# Nanobody replacements at the interface with a TerB family protein

The target is a TerB family tellurite resistance protein from Candidatus Hydrogenedentes, possibly a single domain of it.

Target sequence: MLERLNRHEQRCLMELLVYLTRADHTVMEAKREMLREYSELLEVELDSLDKTLTPEEVVPQFQSPASRVIVLQELFRLARLDGNFTIIEQSVLLDIASMMGFPMELVQKIETWVVDGLEWTLRGEDLLDEAAHTILRKA

Starting nanobody, numbered sequentially along the chain: QVQLVESGGGLVQAGGSLRLSCAASGIIISGYFMAWYRQDPGKQRALVARIISEDYIRYDDSVKGRFTISRDNAKNTVHLQMNSLKPEDTAVYYCNAFSYNERKKYWGQGTQVTVSS

Predicted structure:
């Protein structure tokens, strides 16, 4: 999905991801590590970002409905990555979604889609465990 | 060093209740996907319940409406309230913590639940 964003939008996404992690001082190391992975994937250096930018300044840079959905999907994915979805993160995400013009029903569908993806991944890990006990077993 | 220690298992009559507890050390449970699994003899562990987040909890269909998973982040503990127990609920129950980033699972030693008819 990230490849559907242009270079400018990818940089703007990084600004919002960093903003989200900085808004809550209790953010776990797993989320900071995920930021480094985004930085490598998108080829956007974290120290090149303008940490003074606000969501009000960044959100207008996403001018298509598709780019706004993708951005919100990635923000929810980061926030829910480790099961530590804080009240501060939720508030920041709902504010950003409102600035993007999303009605609450669509925000909930996007969030549900993200959670379903996490569940799908967890079920995949269970299949790996089942296979380890079922096929190619050693003595 | 990560440790998950289950307690609260035992023998109970059908229709009864048990509350399982999982005390975690070496991790902060709010940073993990916490779950309960069960294991029948000769079978692999199967999911019973998982906390994705406080507002997204998943149950196996066989326990839905009878079991409740919860966590107490302040005490770093996870619980499984088991109501309306049936003989087919008899198994060893394991606490599990999953790290999405590391794709790594941590397991407790298990606690036996036996439901007599």
């Amino acid at each position: 999905m990230l490849e559907r964003l242009n270079r400018h939008e990818q940089r703007c996404l990084m600004e919002l991801l960093v903003y989200l992690t900085r808004a809550d001082h209790t953010v776990m190391e797993a989320k900071r590590e995920m930021l480094r992975e985004y930085s490598e994937l998108l080829e956007v250096e974290l120290d090149s970002l303008d940490k003074t930018l606000t969501p009000e300044e960044v959100v207008p840079q996403f001018q298509s409905p598709a780019s706004r959905v993708i951005v919100l999907q990635e923000l929810f994915r980061l926030a829910r990555l480790d099961g530590n979805f804080t009240i501060i993160e939720q508030s920041v995400l709902l504010d950003i979604a409102s600035m993007m013009g999303f009605p609450m029903e669509l925000v909930q569908k996007i969030e549900t889609w993200v959670v379903d993806g996490l569940e799908w991944t967890l079920r995949g890990e269970d299949l790996l465990d089942e296979a380890a006990h079922t096929i190619l077993r050693k003595a | 060093q990560v440790q998950l220690v289950e307690s609260g298992g035992g023998l109970v009559q059908a229709g009864g209740s048990l509350r399982l507890s999982c005390a975690a050390s070496g991790i902060i449970i709010s940073g993990y996907f916490m779950a309960w699994y069960r294991q029948d003899p000769g079978k692999q562990r199967a999911l019973v319940a998982r906390i994705i987040s406080e507002d997204y909890i998943r149950y196996d269909d066989s326990v839905k409406g009878r079991f409740t998973i919860s966590r107490d982040n302040a005490k770093n503990t996870v619980h499984l309230q088991m109501n309306s127990l049936k003989p087919e609920d008899t198994a060893v129950y394991y606490c599990n913590a999953f790290s999405y980033n590391e794709r790594k699972k941590y397991w407790g030693q298990g606690t036996q639940v036996t439901v007599s008819s």

All structures and binding effects here, however plausible, are computed rather than measured.

## The three binding loops

The starting nanobody is the initial reference, and the first mutant is I28N + S53Y. In CDR1, Ile28 rests against the target's Met28, while Ser53 in CDR2 hydrogen-bonds to the target's Arg80. Predicted affinity decreases sharply, and no reliable complex emerges. Tyrosine may be too bulky for the serine's place, or the loss of a greasy contact may matter; the pair cannot be separated.

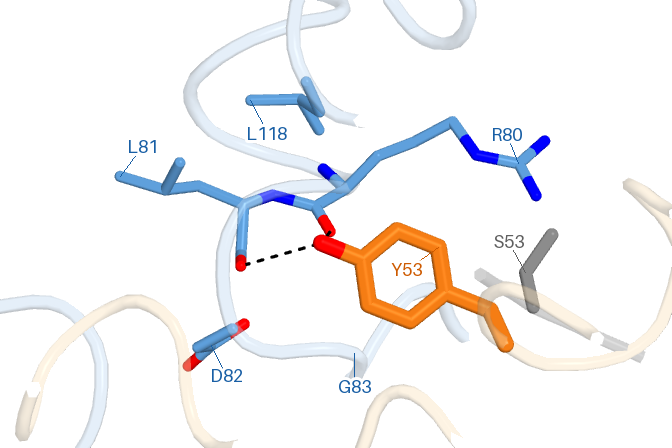
S53Y near the target's Arg80, Leu81 and Asp82, with the old side chain gray, the new one orange and target residues blue. The close-ups each come from a single predicted structure, whose polar contacts are dashed; the text follows the consensus of the predictions, so the two can differ.

In Y32D + Y100M, Tyr32 gives up a ring but starts from a backbone hydrogen bond with the target's Asp82, and Tyr100 in CDR3 starts against the target's Leu81, Leu118 and Thr121. Computed binding goes down steeply. The backbone bond survives, but Met100 reaches only Leu81. Thinner packing could contribute, as could a new negative charge beside Asp82.

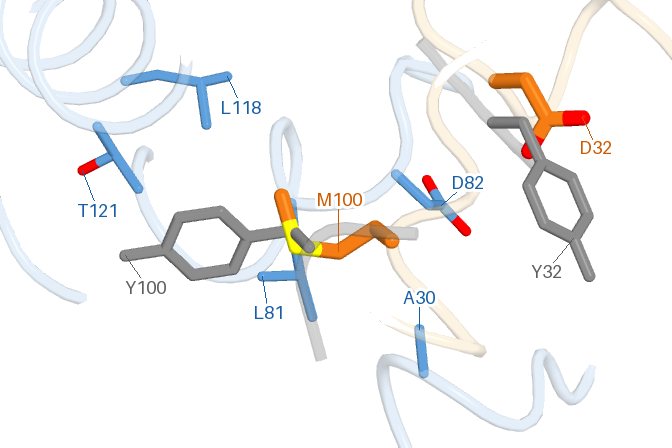
Y100M and Y32D with the target's Leu81, Asp82, Leu118 and Thr121.

I28E + Y56R alters the contact with the target's Met28 and replaces a CDR2 ring lying on the target's Arg80, Glu111 and Val115. The pair is predicted to weaken binding. Glu28 still meets Met28, and Arg56 keeps Val115 while forming salt bridges with the target's Asp116 and Glu119. However, it leaves Arg80 and Glu111, and the binder's Tyr100 loses Leu81. The new charge pairs apparently do not repay the lost packing, though Glu28 may share the cost.

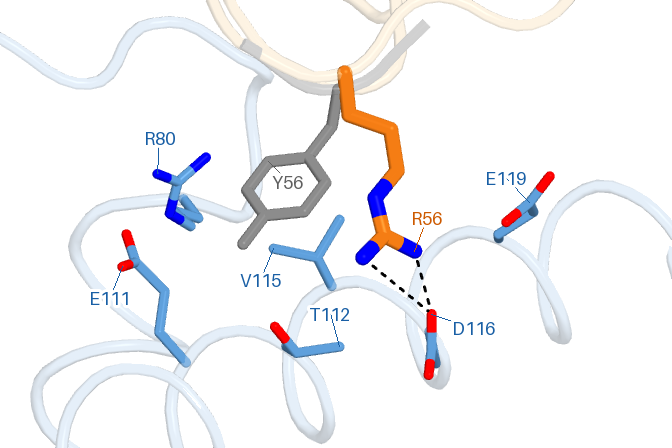
Y56R among the target's Arg80, Glu111, Val115, Asp116 and Glu119.

N101L replaces a CDR3 asparagine that touches the target's Ala30 and Leu81 and hydrogen-bonds to the Ala30 backbone. Predicted affinity is essentially unchanged, and the reference stays. Leu101 lies against the target's Ala30 and Glu33, suggesting that packing can substitute for the hydrogen bond.

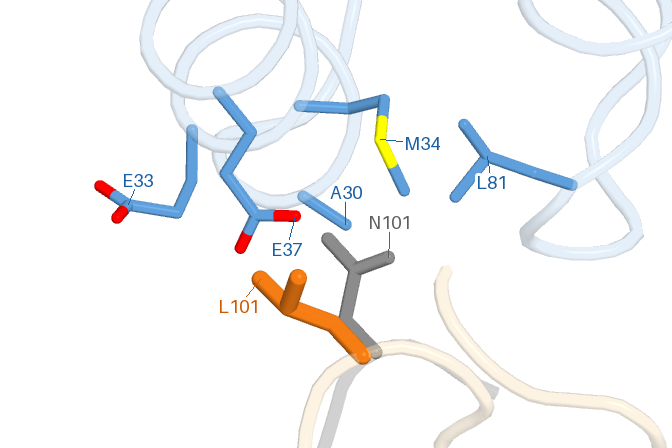
N101L beside the target's Ala30, Glu33 and Leu81.

## CDR2 and the tip of CDR3

Ile52, replaced in I52S, only grazes the target's Gly83, Val115, Leu118, Glu119 and Leu122. By the model, this mutant is far less likely to bind, and its placement is uncertain. Such light contacts understate the position's importance. Isoleucine probably fills a largely hydrophobic space, or supports the loop, in a way that a small polar serine cannot.

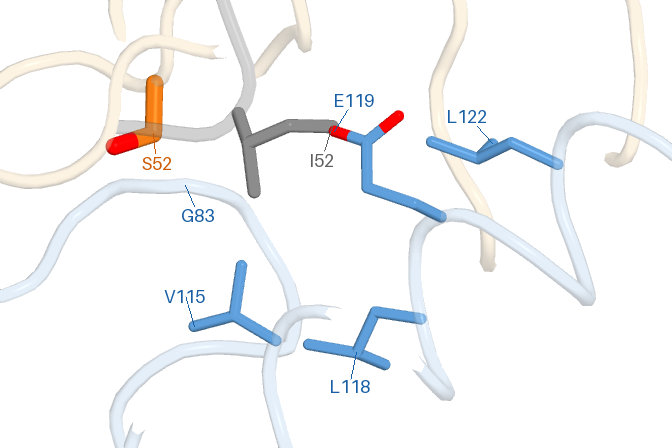
I52S facing the target's Val115, Leu118, Glu119 and Leu122.

R50N shortens a CDR2 side chain that lies along the target's Leu122. Computed binding falls a long way. Asn50 hydrogen-bonds to the target's Glu119 but no longer covers Leu122. Arginine's long stem and positive charge likely both suit a leucine flanked by acidic residues.

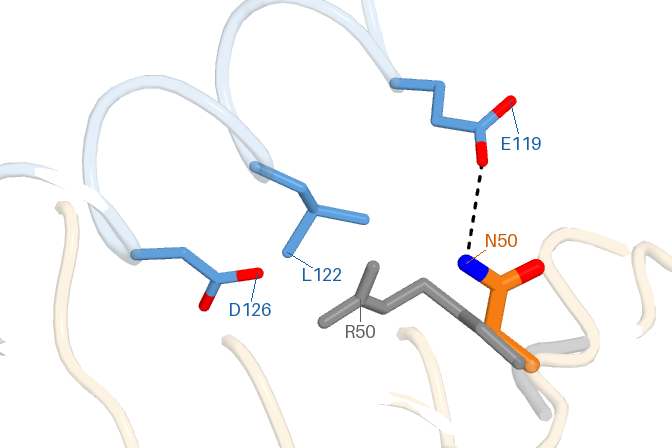
R50N with the target's Glu119, Leu122 and Asp126.

D55E + N101S changes Asp55, which forms a salt bridge with the target's Arg80 while sitting near its like-charged Glu111, along with the asparagine bonded to the target's Ala30. Predicted affinity decreases. Glu55 loses the bridge yet stays near Glu111, Ser101 hardly reaches the target, and the binder's Arg103 loses its bridge to the target's Glu125. Unlike leucine, serine offers little packing in exchange for the hydrogen bond, but either replacement could be responsible.

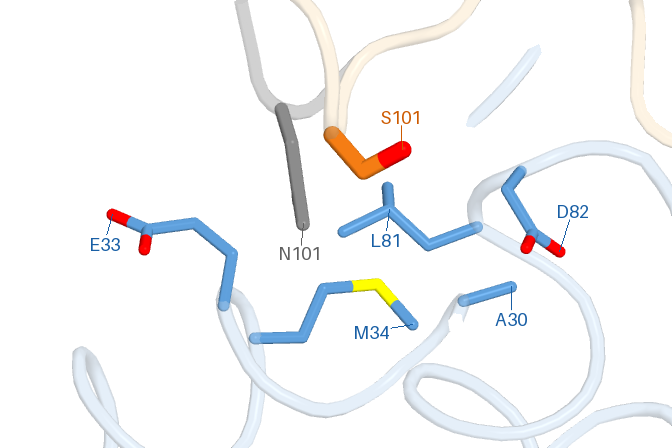
N101S near the target's Ala30, Glu33 and Leu81.

## CDR1 and CDR3

S30G removes a CDR1 side chain at a position whose backbone hydrogen-bonds to the backbone of the target's Asn84. Computed binding holds about level, and the replacement is not carried forward. Gly30 merely brushes the target's loop from Asp82 to Asn84, so neither the serine nor that bond seems essential.

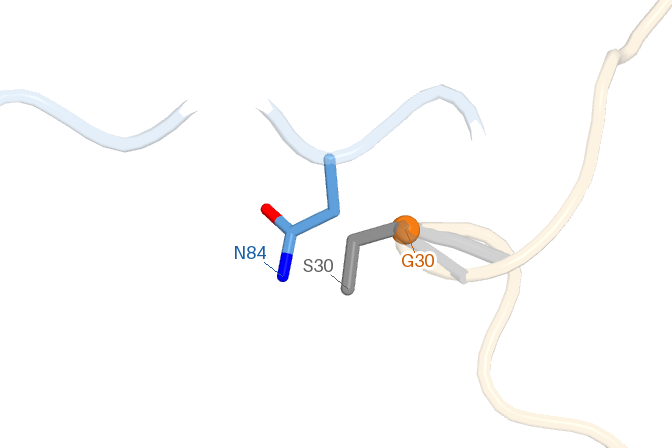
S30G next to the target's Asn84.

Y32L + Y100D returns to the tyrosines that meet the target's Asp82 backbone and its Leu81, Leu118 and Thr121, respectively. The combination is predicted to weaken binding greatly, with no dependable docking. A carboxylate among leucines is a plausible cause, although Tyr32 is never replaced alone and its ring may also matter.

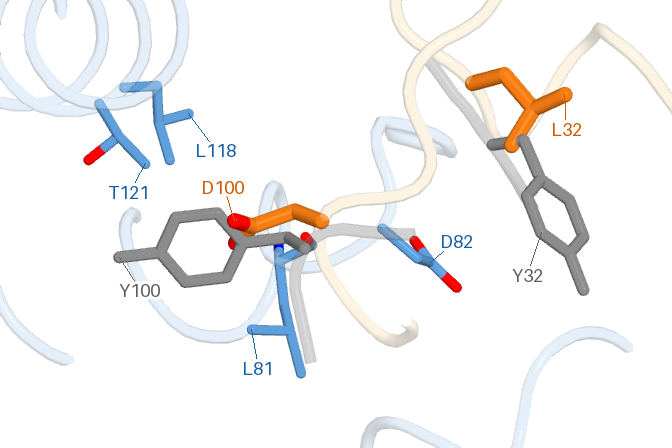
Y100D and Y32L with the target's Leu81, Asp82, Leu118 and Thr121.

Y100L changes only the ring on the target's Leu81, Leu118 and Thr121. By the model, this mutant is about as likely to bind as the reference, which is retained. Leu100 keeps Leu81 and picks up the target's Leu122. The patch seems to accept a hydrophobic side chain without requiring an aromatic one, which hints that Y32D contributes to the earlier loss with Y100M.

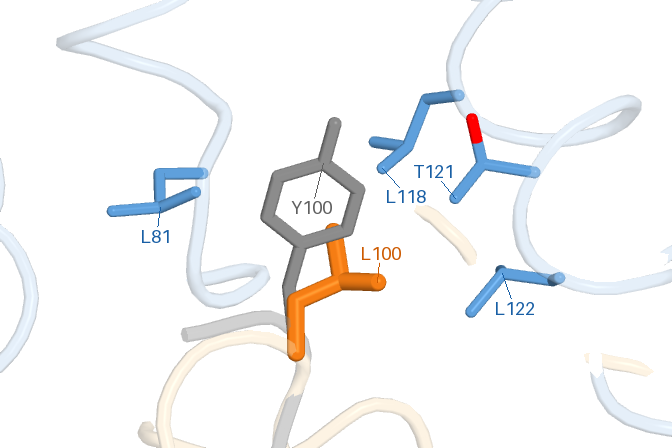
Y100L against the target's Leu81, Leu118, Thr121 and Leu122.

Y100W + K105H enlarges the same ring and replaces Lys105, which forms salt bridges with the target's Asp126 and Asp129 and hydrogen-bonds to its Glu125 backbone. Predicted affinity drops heavily, and the model finds no convincing arrangement. Tryptophan may crowd the patch, while the shorter, mostly neutral histidine is unlikely to sustain the bridges.

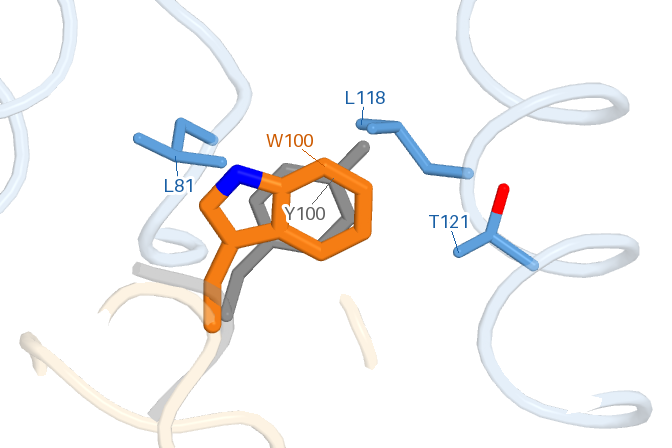
Y100W near the target's Leu81, Leu118 and Thr121.

## CDR2 and CDR1 along the target's helix and loop

R58Y replaces a CDR2 arginine that leans on the target's Glu119. Computed binding goes up, and this mutant becomes the reference. Tyr58 spreads over the target's Val115, Asp116 and Glu119 and hydrogen-bonds to both the side chain and backbone of Asp116. The binder's Arg50 now forms a salt bridge with Glu119, and its Tyr56 reaches the target's Thr112. A broad ring with a polar tip appears to fit this helix well enough to outweigh two losses: the binder's Asp55 bridge to Arg80 and its Arg71 bond to Gly83.

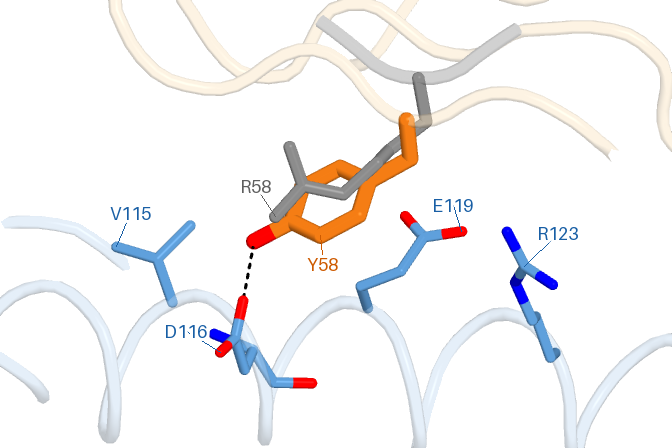
R58Y along the target's Val115, Asp116 and Glu119.

Y56F + Y58H changes both CDR2 tyrosines: Tyr56 now hydrogen-bonds to the target's Glu111 and Thr112, and Tyr58 to its Asp116. Relative to the new reference, predicted affinity decreases. Phe56 keeps most of the packing but has no hydroxyl for bonding, and His58 only skims the target's Glu119. The binder's Arg50 switches from Glu119 to the target's Asp126. Losing both sets of hydrogen bonds probably loosens the hold on the helix.

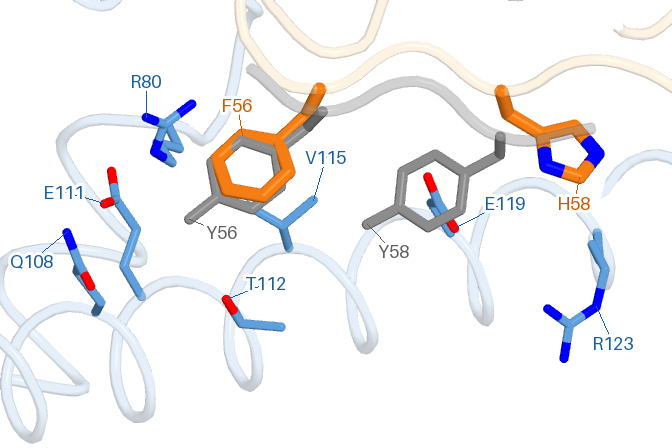
Y56F and Y58H with the target's Glu111, Thr112, Val115 and Glu119.

In G31I + Y59G, both original residues make only faint contact, Gly31 with the target's loop from Asp82 to Asn84 and Tyr59 with its Arg123. The pair is predicted to strengthen binding and is carried forward with R58Y as the reference. Ile31 settles against Asn84, the Gly59 backbone hydrogen-bonds to Arg123, and the binder's Ile52 closes on the target's Glu119. Added bulk in CDR1 and a more pliable CDR2 may both help, but neither is tested alone.

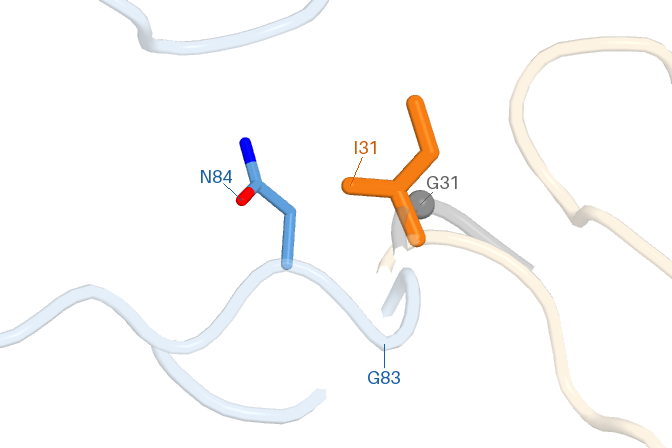
G31I beside the target's Gly83 and Asn84.

R50G removes the arginine side chain that now covers the target's Leu122 and pairs with its Glu119. Computed binding goes down drastically, leaving no trustworthy complex. Together with R50N, this suggests that the position needs reach, and perhaps charge as well.

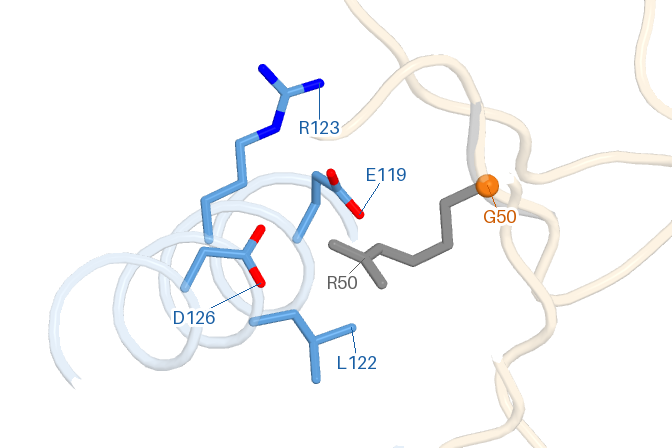
R50G laid onto the reference pose, with the target's Glu119, Leu122, Arg123 and Asp126.

Y56I replaces the ring that spans the target's Arg80, Glu111, Thr112 and Val115 and hydrogen-bonds to Thr112. By the model, the mutant is much less likely to bind, and it has no well-defined position on the target. Hydrophobicity alone seems insufficient, since a branched isoleucine offers neither the flat surface nor the hydroxyl.

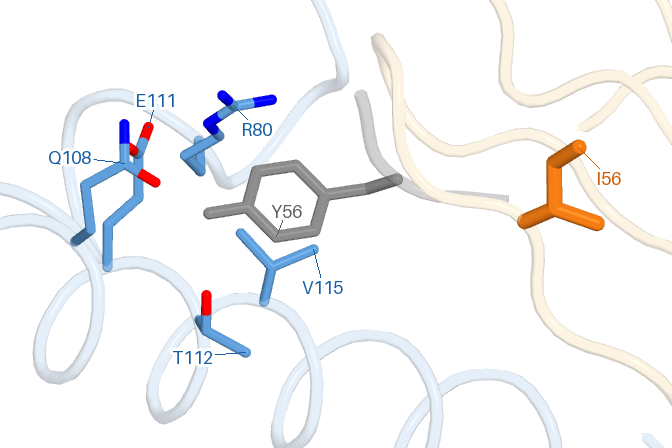
Y56I laid onto the reference pose, with the target's Arg80, Glu111, Thr112 and Val115.

Y58H, now on its own, replaces the tyrosine that covers the target's Val115, Asp116 and Glu119 and bonds to Asp116. Predicted affinity decreases markedly, and the binding mode is unresolved. Histidine is probably too short to reproduce those contacts. Why the loss is milder alongside Y56F, on the earlier reference, is not clear from the contacts.

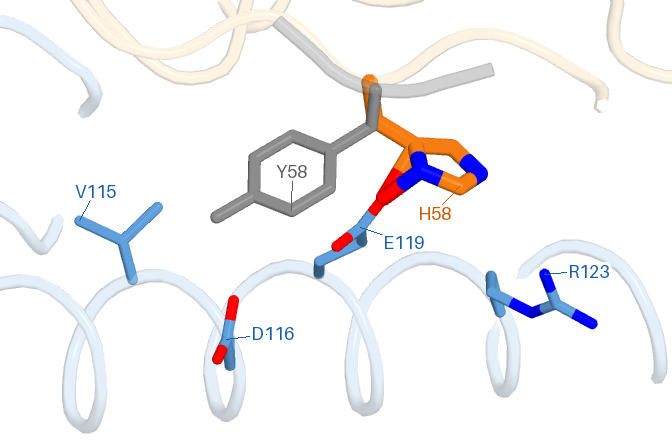
Y58H near the target's Val115, Asp116 and Glu119.

## The whole interface

The best design overall is G31I + R58Y + Y59G. Its predicted affinity exceeds that of the starting nanobody, and its interface is modelled with confidence.

Final nanobody: QVQLVESGGGLVQAGGSLRLSCAASGIIISIYFMAWYRQDPGKQRALVARIISEDYIYGDDSVKGRFTISRDNAKNTVHLQMNSLKPEDTAVYYCNAFSYNERKKYWGQGTQVTVSS

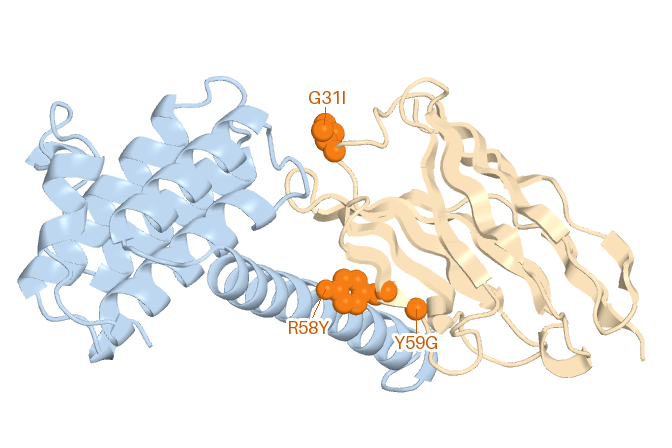
The final complex, with the target pale blue, the binder pale orange and side chains that differ from the start as orange spheres.

The predictions favor a binder whose CDR2 grips the target's helix from Glu111 to Arg123. They favor tyrosines at binder positions 56 and 58, combining broad packing with hydrogen bonds to the target's Thr112 and Asp116. Hydrophobic Ile52 lies over the target's Val115 and Leu118, and long, positive Arg50 spans its Glu119 and Leu122. Ile31 and Gly59 are favored as a pair.

In CDR3, binder position 100 takes tyrosine or leucine against the target's Leu81, and position 101 takes asparagine or leucine. Lys105 complements the target's Asp126 and Asp129, although its contribution is not isolated. The predictions argue most clearly against shrinking binder positions 50, 52, 56 or 58. More tentatively, they disfavor bulk at 53, loss of the ring at 32, charge or tryptophan at 100, and trading close packing for extra salt bridges.